Mutations in a minibinder against a Streptomyces DUF5959 family protein

The starting design is a 63-residue minibinder that pairs two of its strands with strands of its target, a Streptomyces protein of the DUF5959 family (possibly a single domain of it). All structures and binding effects here are computed estimates that experiments have yet to confirm.

Target: MELVRFEGAGSSVVVRVTGWEGEWFDGEIVVRSGFVEGRVRVGGSREDLEEWGALLDVLEDEEAYEDDDGEVFVGDWPREGRTAYLRVAAEDPLVVEVRDAPGTGICVRVPFALGEEWVSEARERWEAVRGPLSVVGSTLG

Starting design: GSIYIDKDGNVVAEEDVEDGSIYVEIPENYSKYTSFPLSIKVNGEWIDVSKYTYEELKERLLQ

Folding the sequences together gives this model.
Amino acid sequence: MELVRFEGAGSSVVVRVTGWEGEWFDGEIVVRSGFVEGRVRVGGSREDLEEWGALLDVLEDEEAYEDDDGEVFVGDWPREGRTAYLRVAAEDPLVVEVRDAPGTGICVRVPFALGEEWVSEARERWEAVRGPLSVVGSTLG
Amino acid sequence: GSIYIDKDGNVVAEEDVEDGSIYVEIPENYSKYTSFPLSIKVNGEWIDVSKYTYEELKERLLQ
Repeated sequence: MELVRFEGAGSSVVVRVTGWEGEWFDGEIVVRSGFVEGRVRVGGSREDLEEWGALLDVLEDEEAYEDDDGEVFVGDWPREGRTAYLRVAAEDPLVVEVRDAPGTGICVRVPFALGEEWVSEARERWEAVRGPLSVVGSTLG
Repeated sequence: GSIYIDKDGNVVAEEDVEDGSIYVEIPENYSKYTSFPLSIKVNGEWIDVSKYTYEELKERLLQ
């Protein structure tokens, strides 16, 4: 199930959730463009899943893209140090990096010129991944 | 330093990497692992980066 999809101009960065083990999800990051194809393991906690939603809230706010003091919002997800992760920078166009810091050290950087509805679409994907988990947790009140 | 590969499959210096461009960075301390199977297209040919050491990539990409 796709948790994350950045797509545009023949390039994509996709995060797929492939399974759960207790409170931990397992997944992969898939990056494609005209000259690069790669996939790397990603994983995290329930808290990391919630943090993706929080990152989307930040990126929906125009203030994230304001260049006060020459810097825009930059967020890493999942938290650096366990698996490969995404670095999302609120530049124009938006920049997504796939960083395999704990493994090979390779970084793949891809800019995306996303439509105005991209956060809304991303939130729908995130809610779909959360839905099965939320339903299980919420049935007990 | 790191090897930077641009969208055309050229090896470029860090200072020549364009803002807002697509690129792949391979660090000098790269150790091949199975954790990031990555292929890049150089001169019309796909190269599986995970099959090579940093020095082998350096030699292969500068041809």

On the binder's third strand, Y23 and E25 form backbone hydrogen bonds with target R109 and C107. On its fourth, P37, S39 and K41 do the same with target R39, E37 and F35. Binder I22, V24 and L38 cover a hydrophobic surface comprising target F35, V36, I106, V108 and V110. In the connecting loop, P27 and Y30 lie against target I106, and F36 reaches a patch that includes target V40, V98 and V108. Binder W46 rests on target G34 to E37.

Mutations are always in the binder, and each mutant is made from the running best, initially the starting design.

Once V17Y/P27R/S31V/I40V is made, the predicted interaction is severely undermined. No reliable pose emerges, so the new contacts are unknown. Of the replaced residues, only P27 has firm contacts, with target G105 and I106, and a flexible, charged arginine may substitute poorly for its compact ring.

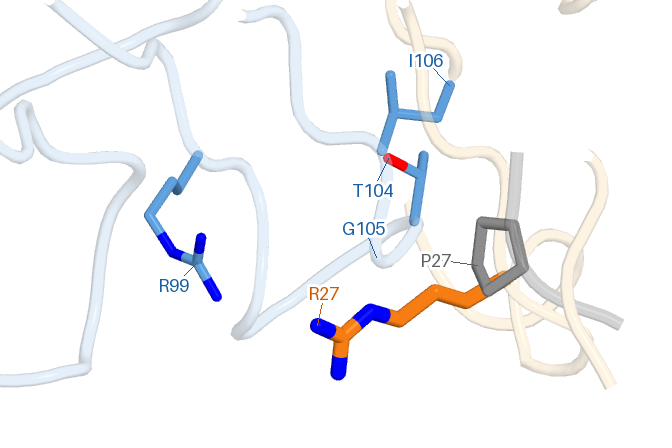
P27R near target R99, T104, G105 and I106, with the old side chain gray, the new one orange and target residues blue. Only one of the repeated predictions is pictured each time, with dashes for its possible hydrogen bonds; the description keeps to bonds found in a majority of the models.

With V24R/P27M/S35K/P37A in the sequence, affinity is expected to be far lower. The complex cannot be modelled with confidence. Arginine puts a charge where binder V24 meets target F35, V36 and V108, a plausible liability, although the loop residues touching target I106 and D100 also change.

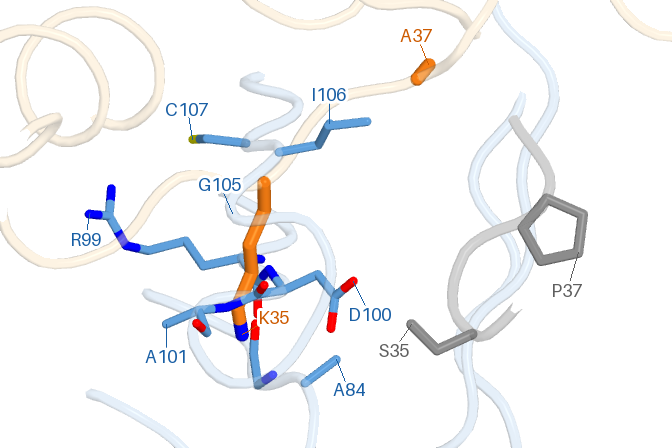
S35K and P37A, laid onto the earlier design's pose, near target R99, D100 and I106.

E18D/E25D/S39G/K41I underperforms the running best by a wide predicted margin, and its placement is uncertain. Binder positions 25, 39 and 41 all pair with the target backbone. Aspartate and glycine generally favor strands less than the residues they replace, which could loosen both pairings.

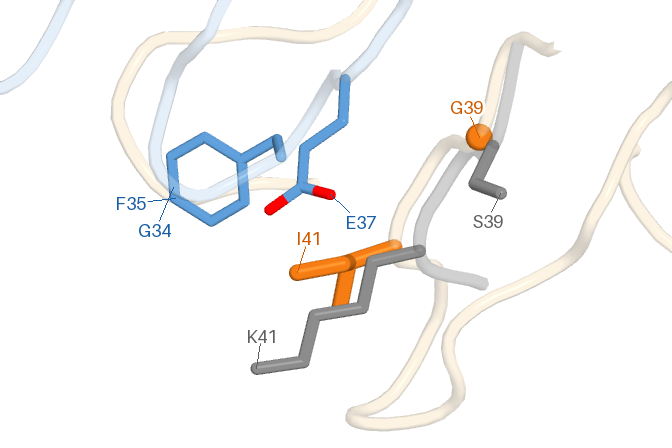
S39G and K41I beside target G34, F35 and E37.

With the running best as the baseline, D6N/V17I/Y23I/L38V lowers predicted affinity. Binder I23 keeps the tyrosine's contacts with target R109, but the shorter V38 retains only target V108, losing V36 and I106. Thinner coverage of this hydrophobic surface may contribute.

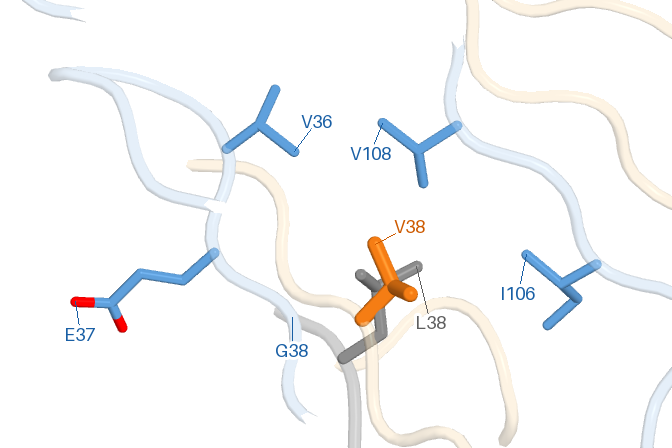
L38V among target V36, I106 and V108.

G20F/V24Y/L38M/K41Y is predicted to weaken binding. Binder Y24 adds a contact with target I106, and Y41 preserves the pairing with target F35. However, M38 trades the leucine's hydrophobic partners for target G38, and binder F36 shifts away from target G38 and D100, suggesting a poorer fit.

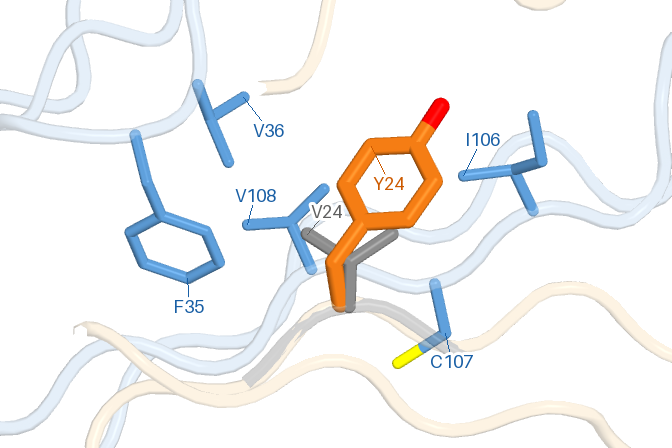
V24Y among target F35, V36, I106 and V108.

Once E25P/Y30N/Y33S/P37E is made, the modelled interaction is weakened. Binder P25 and E37 both maintain backbone pairing, whereas N30 only grazes target T104 and I106, which the tyrosine covers. Losing that ring is one possible cause.

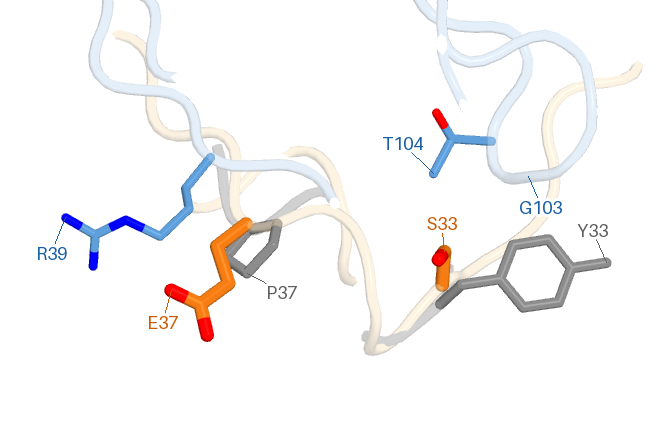
P37E and Y33S near target R39, G103 and T104.

With E15A/G20L/N29T/P37Q in the sequence, predicted affinity is much higher, and this mutant becomes the running best. Binder A15 now sits against target F35, L20 against target P111, and the unchanged E18 against target A9. Binder Q37 keeps the backbone bond to target R39 and adds another hydrogen bond to it, while T29 makes no lasting contact. The added nonpolar and polar contacts plausibly outweigh those lost by binder K7 and S21, but no mutation can be credited alone.

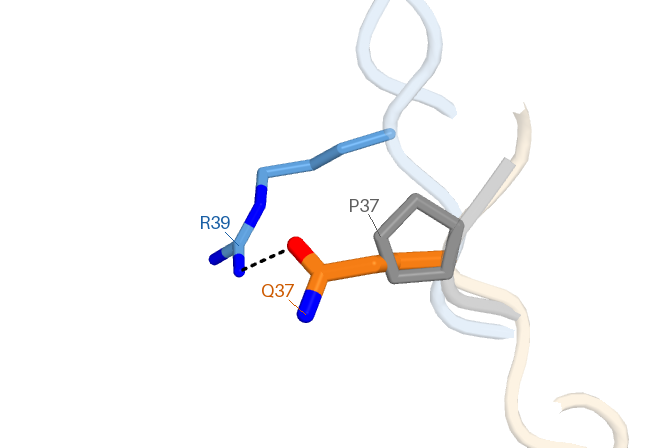
P37Q beside target R39.

V17H/L20V/I22W/V24L falls far below the running best in predicted binding. Binder W22 touches more of the target than isoleucine does, including S33 and V36, yet L24 sits only loosely and binder F36 loses target V108. The bulky indole may disturb the packing around it.

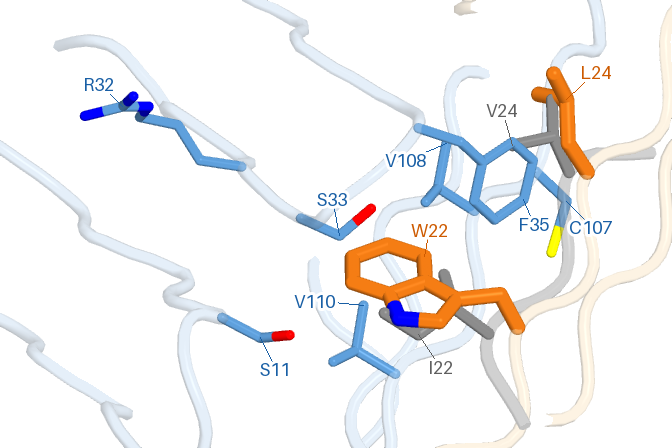
I22W and V24L near target S33, F35, V108 and V110.

Relative to the running best, L20V/V24H/E25D/S31M sharply lowers expected affinity and yields no dependable pose. A polar histidine seems ill suited to the hydrophobic site of binder V24, and the adjacent aspartate may destabilize the strand that pairs with target C107.

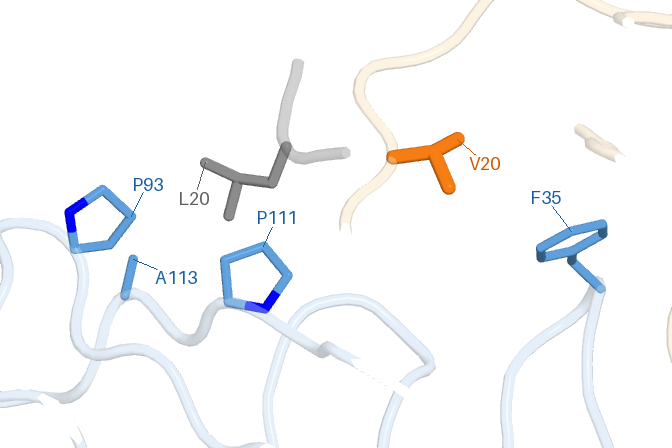
L20V, laid onto the earlier design's pose, near target F35, P93 and P111.

V17W/Y23E/S39V/I40L is computed to weaken binding greatly. Binder W17 reaches target G34 and L40 reaches target V36, while binder E18 leaves target A9. Binder E23 keeps its backbone bond but no longer lies along target R109, so an opposite charge may be a poor exchange for tyrosine's packing.

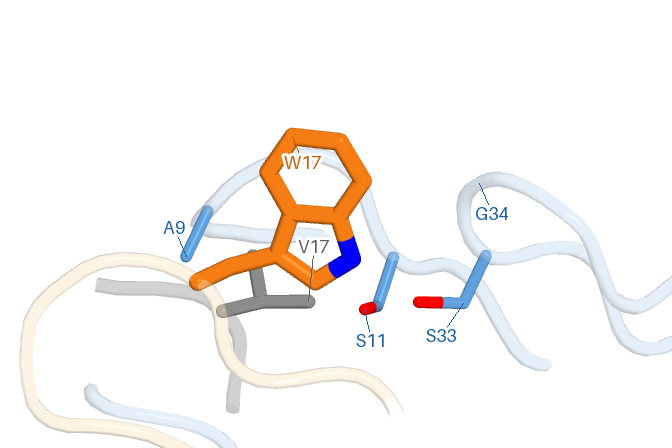
V17W near target A9, S11, S33 and G34.

Once E14D/V24R/Q37Y/I40K is made, the predicted interaction is badly undermined, with no trustworthy arrangement of the chains. Arginine again brings charge to the nonpolar site at binder position 24, and the glutamine that hydrogen-bonds to target R39 is removed. Either could matter.

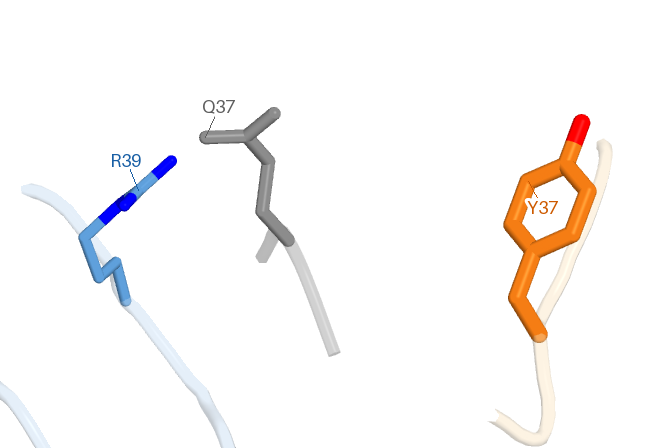
Q37Y, laid onto the earlier design's pose, beside target R39.

With I22V/P27A/L38F/I40Y in the sequence, expected affinity is much lower. No well-defined complex is available to explain this. The mutations trim side chains facing target F35, V110 and I106 while adding aromatic bulk to the binder's fourth strand, so a mismatch in shape is conceivable.

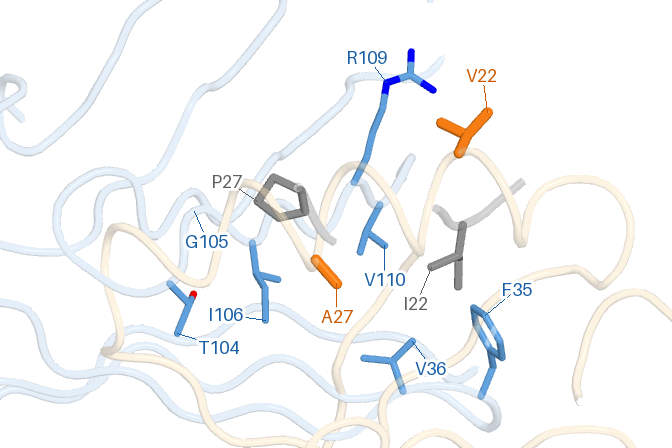
I22V and P27A, laid onto the earlier design's pose, near target F35, I106 and V110.

E28K/S31T/Y33D/R60E outperforms the running best in predicted binding and takes its place. Binder D33 gains a contact with target T104, while K28, T31 and the helix residue E60 have no persistent target partners. The contacts explain little of the gain, which might also reflect loop shape or surface charge.

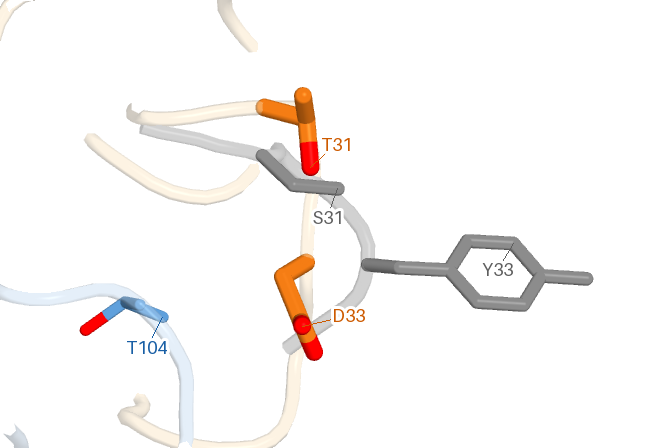
Y33D and S31T near target T104.

Against this new baseline, E18I/I22T/V24I/L38K greatly lowers predicted affinity. Binder I24 keeps the valine's partners, but I18 loses target A9 and T22 loses target V110. Binder K38 gives up target V36 and V108 and hydrogen-bonds to target T104, and binder D33 comes close to the like-charged target D100. Polar residues at 22 and 38 probably leave the hydrophobic surface poorly covered.

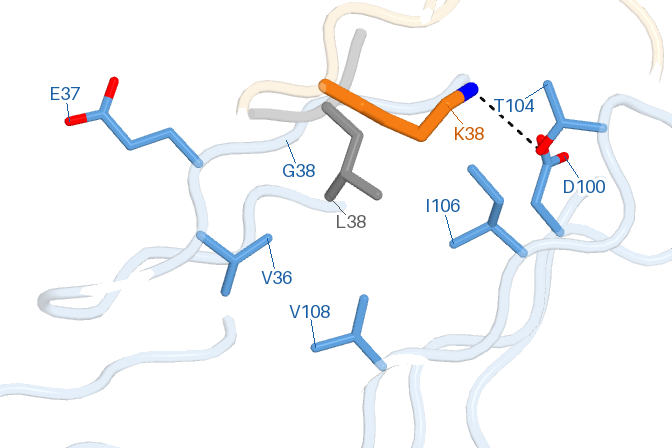
L38K among target V36, T104, I106 and V108.

E18L/L20I/E25Q/Q37F is expected to weaken binding. Binder L18 and I20 preserve contact with target A9 and P111. Binder F37 lies against target R39 but forfeits the extra hydrogen bond, and the neighboring L38 loses target V36 and V108. These losses along the fourth strand may account for the decline.

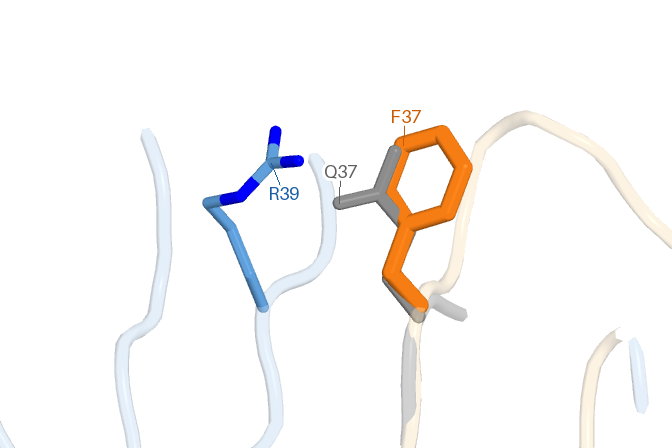
Q37F beside target R39.

Once A15K/L20F/S21R/Q37Y is made, the computed interaction is heavily undermined, and the pose is unresolved. A long, charged lysine replaces the small alanine against target F35, and arginine is introduced near target R109. Crowding, charge repulsion and loss of the glutamine are all candidate causes.

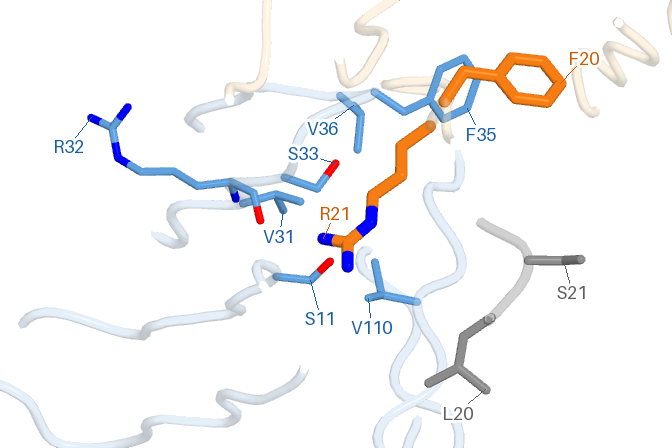
S21R and L20F, laid onto the earlier design's pose, near target S33, F35 and V110.

With E14A/S21F/I26L/F36M in the sequence, modelled affinity is far lower. Binder M36 keeps target V40, D100 and I106 but loses G38, R39, V98 and V108, suggesting that methionine cannot fill the space of the aromatic ring. Binder A13 and A15 also leave target F35.

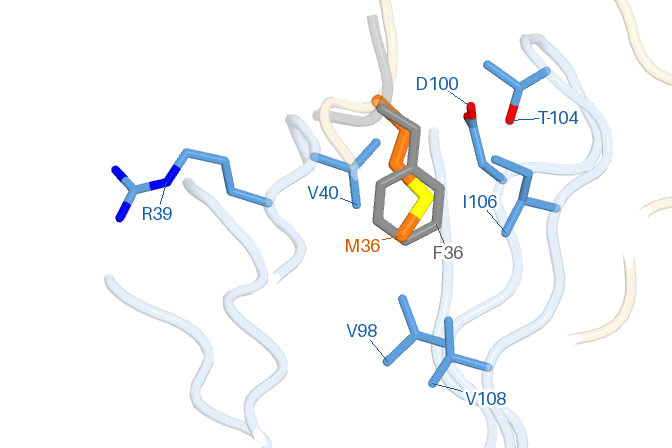
F36M among target V40, V98, D100, I106 and V108.

I22E/Y23F/E25K/L38E substantially underperforms the running best in the prediction. Binder F23 and K25 retain the strand pairing, but E22 loses target V110 and E38 loses target V36 and V108. Placing carboxylates on this nonpolar surface is likely to be costly.

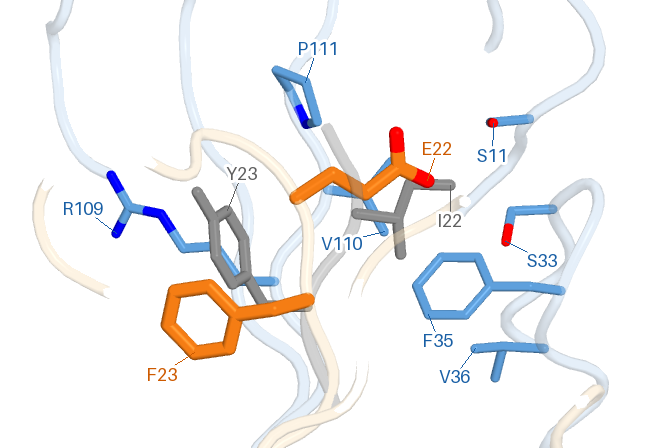
I22E and Y23F near target F35, R109, V110 and P111.

The best design overall combines E15A/G20L/N29T/P37Q with E28K/S31T/Y33D/R60E. It has a confidently modelled interface and is predicted to bind much better than the starting design.

Final design: GSIYIDKDGNVVAEADVEDLSIYVEIPKTYTKDTSFQLSIKVNGEWIDVSKYTYEELKEELLQ

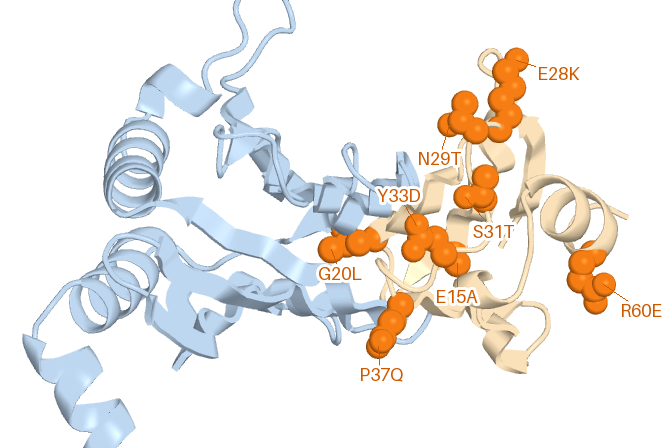
The final complex, with the target pale blue, the binder pale orange and side chains that differ from the start as orange spheres.

For this target, the predictions favor a binder that pairs its backbone with both target F35 to R39 and target C107 to R109, and covers the surface between them with closely fitting hydrophobic side chains. Binder I22, V24 and L38 fill that role, with aromatic F36 reaching target V40 and V98. Around them, binder P27 and Y30 cover target I106, Y23 lies along target R109, and W46 rests near target F35.

The predicted gains accompany changes around this core: a small residue at binder position 15 against target F35, leucine at 20 against target P111, a hydrogen-bonding glutamine at 37 beside target R39, and aspartate at 33 beside target T104. Because mutations come in sets, these individual preferences are inferences.

The predictions disfavor charged, polar or bulkier residues at binder positions 22, 24 and 38, and even conservative replacements there appear only in mutants that fare worse. They also argue against removing the rings at 27, 30 and 36, replacing Q37 with an aromatic residue, or putting poor strand formers at the pairing positions 25 and 39.